The target is a GNAT family N-acetyltransferase from Burkholderiaceae, and its binder is an 80-residue helical miniprotein.

Target sequence: MERIEVETGDWTRLGADAARIRDAVFVREQRIAPELELDEEDPLAHHAVAYLVRGEGGDDRGTRHAVGTARLLAGATIGRLSVLPEARGRGIGTRVLGALVAEAAARGEARVTLYAQPAAVPFYRQRGFDIVGEPFDTAGVIHVEMARAP

Starting binder: SIEDLPPEEQIEELAGEFARKFRFLYDEEVLERIRESLKKEMREALERMEEPGEEFLEEARKILKRGARDLLDSDPGFKD

Folding the sequences together gives this model.
Amino acid sequence: MERIEVETGDWTRLGADAARIRDAVFVREQRIAPELELDEEDPLAHHAVAYLVRGEGGDDRGTRHAVGTARLLAGATIGRLSVLPEARGRGIGTRVLGALVAEAAARGEARVTLYAQPAAVPFYRQRGFDIVGEPFDTAGVIHVEMARAP
Amino acid sequence: SIEDLPPEEQIEELAGEFARKFRFLYDEEVLERIRESLKKEMREALERMEEPGEEFLEEARKILKRGARDLLDSDPGFKD
Repeated sequence: MERIEVETGDWTRLGADAARIRDAVFVREQRIAPELELDEEDPLAHHAVAYLVRGEGGDDRGTRHAVGTARLLAGATIGRLSVLPEARGRGIGTRVLGALVAEAAARGEARVTLYAQPAAVPFYRQRGFDIVGEPFDTAGVIHVEMARAP
Repeated sequence: SIEDLPPEEQIEELAGEFARKFRFLYDEEVLERIRESLKKEMREALERMEEPGEEFLEEARKILKRGARDLLDSDPGFKD
């Protein structure tokens, strides 16, 4: 049985894996134009990447592959949460989100925020985020701000 | 070339092109709202300019870049 391991760190260390996952989800699956996925916030952000690890213990971790990611921007905003289609249904999004909430706590942040489109609100609510204020329209799409304590 | 079009045609083309980049994620009703929202914002920017020209296209591109960032930062189509 594969196990889930989550790493957190900067773009230099985790960026190749994070970028690969985001390309698979936003560009290849959702067919969003690749140039729109480019973001200059990535080098400034803290990242989490979840891995499925298969293999024996000891001095070699066996094989692993990156399957989920998200980022924490300055000001404690989480975004770009994505999980590879083949890895869904295993709680990977929850683990990645939890790692970044823990990072915000370690940094002394009073709260963590994110912006969700309506379909994702139940997922975040079940993970301790509450709606803040009224829904708003951005670029023609309804958004909801959500927040929690770390 | 888009530079050769009148501003109102530039707005239509840019908003249409932007919305099409999301055509596999959103249905036509949402895409229409995206087009109209961006056209409105670009028209308002145009009305504030005395000599639009290249300055308008630069501002329009900033509007579109900001729109894309806002849409992607909210994890469109997220599935756990």

The site on the target combines hydrophobic residues (Phe26, Ile32, Leu36, Leu81, Phe123), a charged patch (Asp39, Arg71, Arg80) and a turn around Ala139 and Gly140. All structures and binding outcomes here come from calculation, not experiment. Each mutant is compared with its parent, the best binder so far.

The first mutant, K21S, makes predicted binding much stronger. In binder helix 1, Lys21 lies against target Ala33 and Leu36 and forms a salt bridge with Glu35, whereas serine only grazes this stretch. Binder Phe18 now reaches target Leu36, and binder Lys65 hydrogen-bonds to the backbone of target Glu35. The smaller residue may let the helices settle better, and it is carried forward.

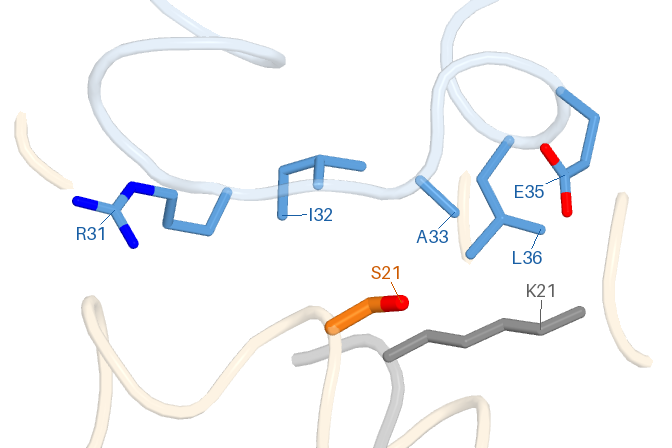
K21S, with the old side chain gray, the new one orange, and target residues including Ala33, Glu35 and Leu36 blue. Here and below, any dashes link polar atoms that lie close in one sampled model; a bond that most other predictions lack is treated as absent in the text.

R69F+L71F+D73E is strongly disfavored by the calculation. In the parent, these helix 3 residues pair Arg69 with target Asp39, rest Leu71 on target Ala139 and Val141, and pair Asp73 with target Arg71 and Arg80. The mutant cannot be placed reliably, so disrupted charge pairing and crowding are only plausible causes.

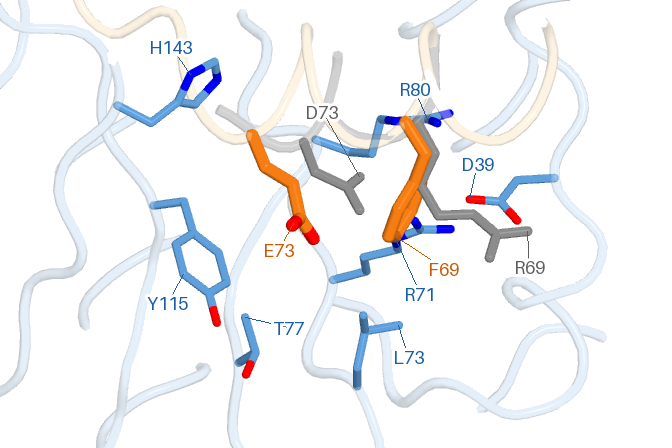
D73E and R69F, overlaid on the parent's pose, near target Asp39, Arg71 and Arg80.

With S37L+D70N+P76T, the modelled interaction gets much weaker. Each swap costs hydrogen bonding: position 37 to the backbone of target Gly140, position 70 to target Thr138 and His143, and the backbone at 76 to target Gln30. Their individual effects cannot be separated.

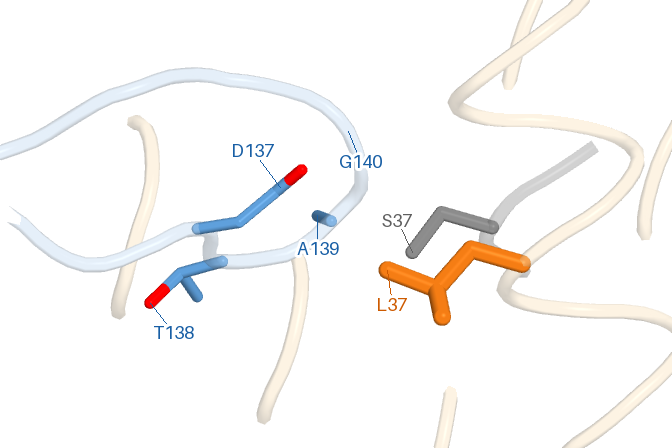
S37L beside target Thr138, Ala139 and Gly140.

F18L+Y26G+D70H is far inferior by the score. Leucine at 18 scarcely reaches target Leu36, and glycine gives up the tyrosine's hold on target Gln117 and Val141. Histidine at 70 still bonds to target Thr138, but its backbone link to target His143 is gone.

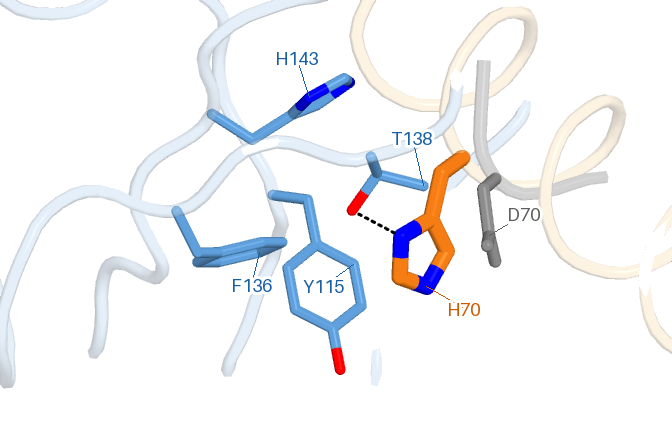
D70H near target Tyr115, Thr138 and His143.

D75L+G77A+K79M, in the binder's tail, strengthens predicted binding. Position 75 trades hydrogen bonds to target Tyr124 and the Arg80 and Leu81 backbone for packing on target Phe26. Where glycine made little contact, Ala77 meets target Phe26 and Ser82, and its backbone bonds to target Val83 and Arg88. Met79 finds target Ala120. Nonpolar side chains seem to seat the tail better, and all three join the parent.

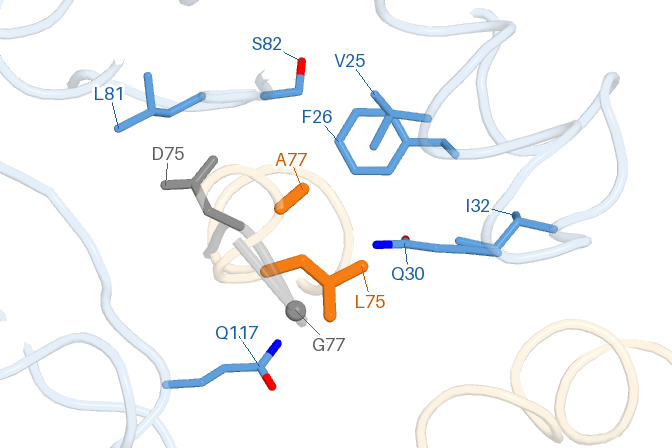
D75L and G77A among target Phe26, Gln30, Leu81 and Ser82.

The calculation strongly disfavors F24I+L25F+I34Y. Position 24 shifts from target Arg31 to Gln30, and position 25 loses target Ile32. In helix 2, Tyr34 spreads over target Thr138, Ala139 and Val141, while binder Ser37 loses its grip on that turn, perhaps pushed away by the ring.

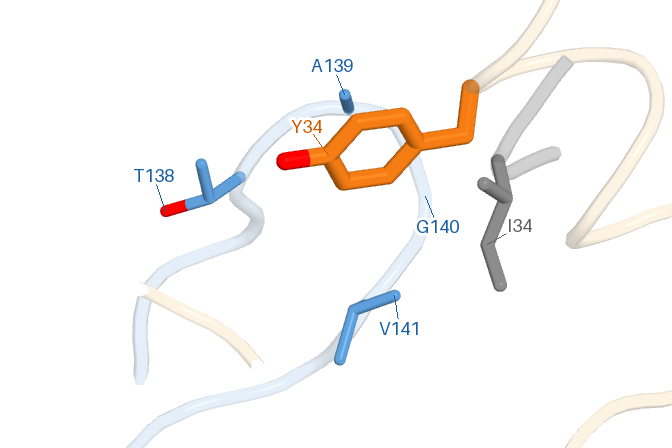
I34Y against target Thr138 through Val141.

Predicted binding is much weaker for A68P+R69E+F78W, which yields no dependable pose. Proline could distort helix 3 where alanine touches target Leu36, and glutamate reverses a charge paired with target Asp39 and Glu41. Tryptophan may also outgrow the space binder Phe78 fills among target Leu81, Phe123 and Tyr124.

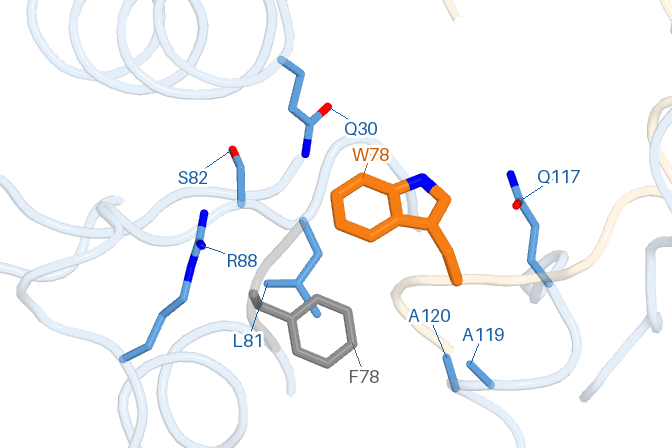
F78W, superposed on the parent's pose, near target Leu81, Ser82 and Ala120.

F24V+V30Q+D70A is superior by the score and becomes the parent. Valine at 24 keeps target Arg31 and adds target Gln30. The binder's own new Gln30 turns a glancing contact into a hydrogen bond with the backbone of target Gly140. Ala70 rests on target Thr138 instead of bonding to it and, unlike the earlier asparagine and histidine, retains the backbone bond to target His143. That bond may matter more than the carboxylate, though no single swap can take the credit.

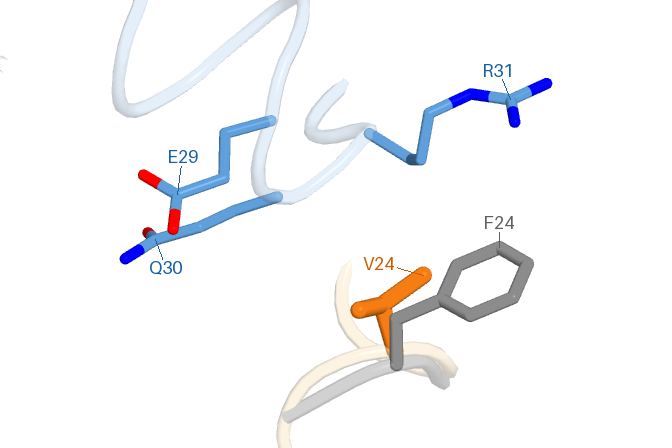
F24V beside target Glu29, Gln30 and Arg31.

L72T weakens the modelled interaction. Binder Leu72 touches target Phe26, Ile32, Glu37 and Arg80, but the shorter, more polar threonine reaches only Phe26 and Arg80. The bond from binder Ala70 to target His143 also disappears. This lone swap suggests that leucine's nonpolar reach matters.

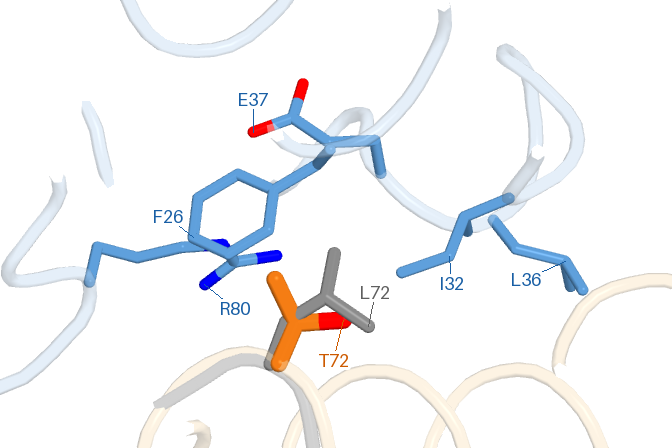
L72T among target Phe26, Ile32, Glu37 and Arg80.

A77M leaves predicted binding about the same. Methionine keeps alanine's contacts and adds target Val25 and Gln30, but binder Leu72 loses target Ile32 and binder Met79 loses target Ala120. Gains and losses may cancel, and the parent keeps alanine.

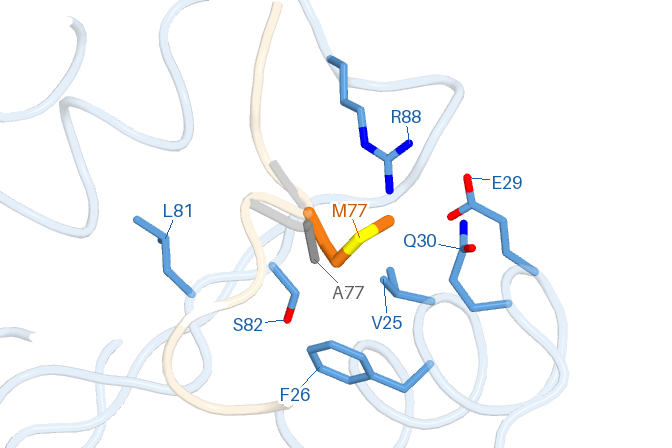
A77M near target Val25, Phe26, Gln30 and Ser82.

For Y26W+A68V+L75I, the modelled interaction is far weaker. Tryptophan stays on target Val141 but lacks the tyrosine's hydrogen bond to target Gln117. Val68 and Ile75 keep their respective target partners, Leu36 and Phe26, yet binder Phe18 and Lys65 let go of target Leu36 and Glu35, hinting at altered helix seating.

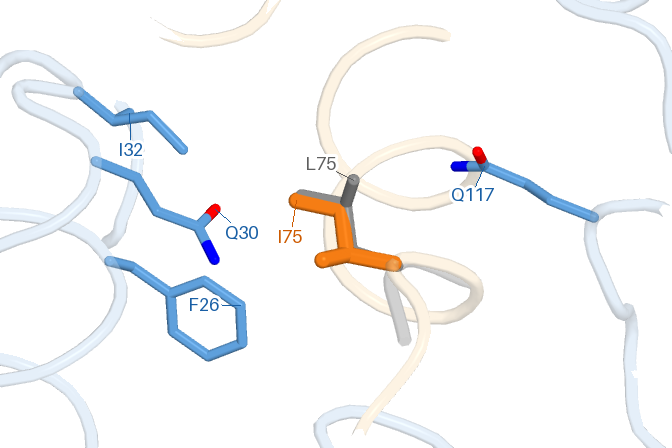
L75I with target Phe26, Gln30, Ile32 and Gln117.

S21K+Q30K+L75D is heavily disfavored by the calculation. It restores two starting residues and replaces the glutamine that bonds to target Gly140. No trustworthy pose emerges, but the result fits the earlier gains with serine at 21 and a less polar tail.

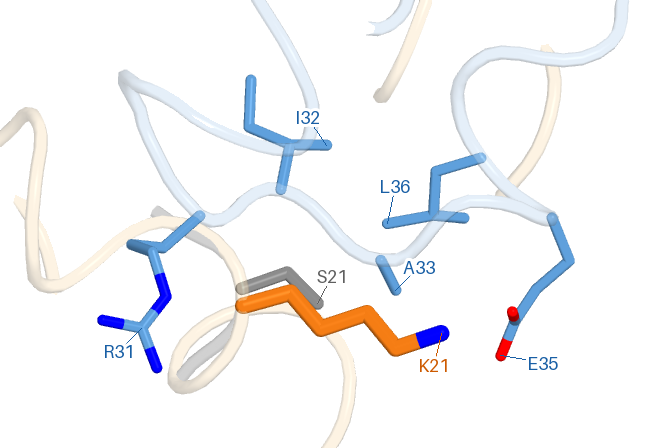
S21K, laid onto the parent's pose, beside target Ala33, Glu35 and Leu36.

L25E+R69Q+D73L sharply weakens predicted binding. Glutamate at 25 loses leucine's packing on target Gln30 and Ile32. Gln69 exchanges the salt bridge to target Asp39 for neutral hydrogen bonds, and Leu73 abandons target Arg71 and Arg80 for Tyr115. The new contacts apparently cannot replace the lost packing and ion pairs.

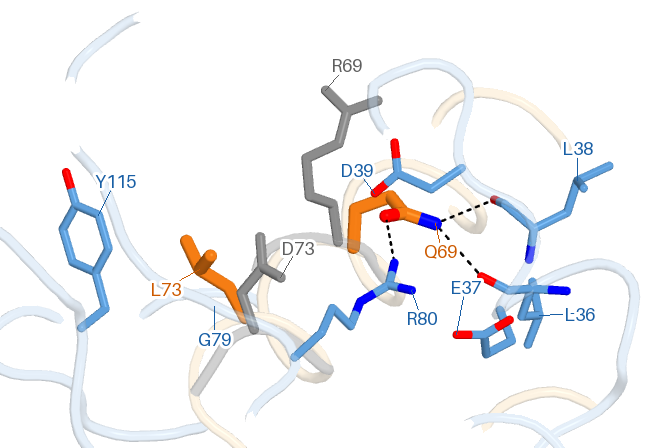
R69Q and D73L near target Asp39, Arg80 and Tyr115.

By the score, A68I+L72F+S74N is far inferior. Positions 68 and 72 keep their partners despite the added bulk. Asn74 leaves serine's target partners, Gln117 and His143, to bond with target Tyr124 and the Ile78 and Tyr115 backbone. Helices 1 and 2 shed contacts with target Leu36 and Gly140, so the larger residues may displace the binder.

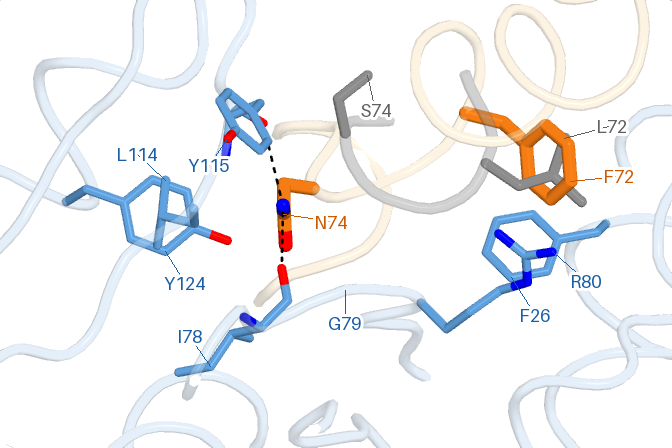
L72F and S74N among target Phe26, Ile78, Tyr115 and Tyr124.

The modelled interaction is essentially unchanged by L25V+R33K+K62R, so the parent stays. Valine at 25 keeps target Gln30 but loses Ile32. With either side chain, position 33 only brushes target Gly140 and position 62 makes no lasting contact.

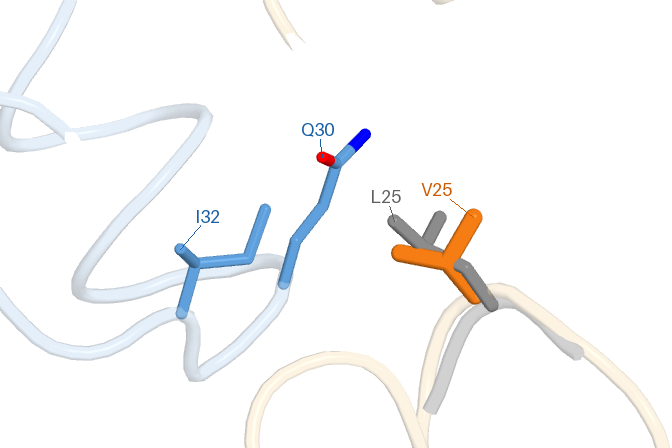
L25V beside target Gln30 and Ile32.

With S21R+I34F+L75E, predicted binding is much weaker. The complex is too uncertain to read contacts from. Possible causes are a long side chain returning to 21, a ring replacing isoleucine against target Gly140 and Val141, and a charge replacing leucine on target Phe26.

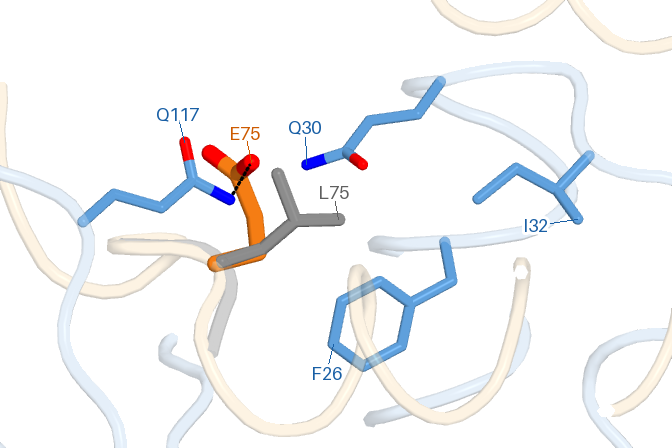
L75E near target Phe26, Gln30, Ile32 and Gln117.

The best design is K21S+F24V+V30Q+D70A+D75L+G77A+K79M, with a confidently modelled interface and much stronger predicted binding than the start.

Final binder: SIEDLPPEEQIEELAGEFARSFRVLYDEEQLERIRESLKKEMREALERMEEPGEEFLEEARKILKRGARALLDSLPAFMD

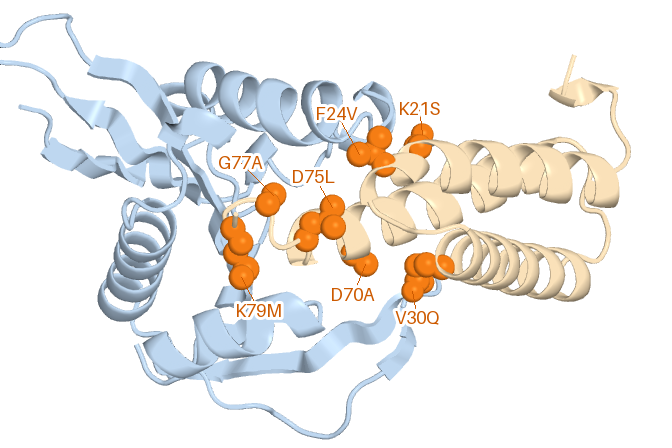
The final complex, with the target pale blue, the binder pale orange and side chains that differ from the start as orange spheres.

The predictions favor an interface carried by helix 3 and the tail. Binder Arg69 and Asp73 complement the target's charged patch, Leu72 spans target Phe26 and Ile32, and small Ala70 and Ser74 keep hydrogen bonds to target His143. The tail does best with nonpolar Leu75, Phe78 and Met79, and alanine or methionine at 77. Elsewhere on the binder, the calculation favors small serine at 21, Tyr26 bonding to target Gln117, and Gln30 and Ser37 bonding to the backbone of target Gly140.

The predictions argue against long basic residues at 21, threonine at 72, acids at 75, loss of the charges at 69 and 73, and extra bulk at 34, 68 or 74. Only positions 21, 72 and 77 are tested alone, so the other preferences are inferred from combined swaps.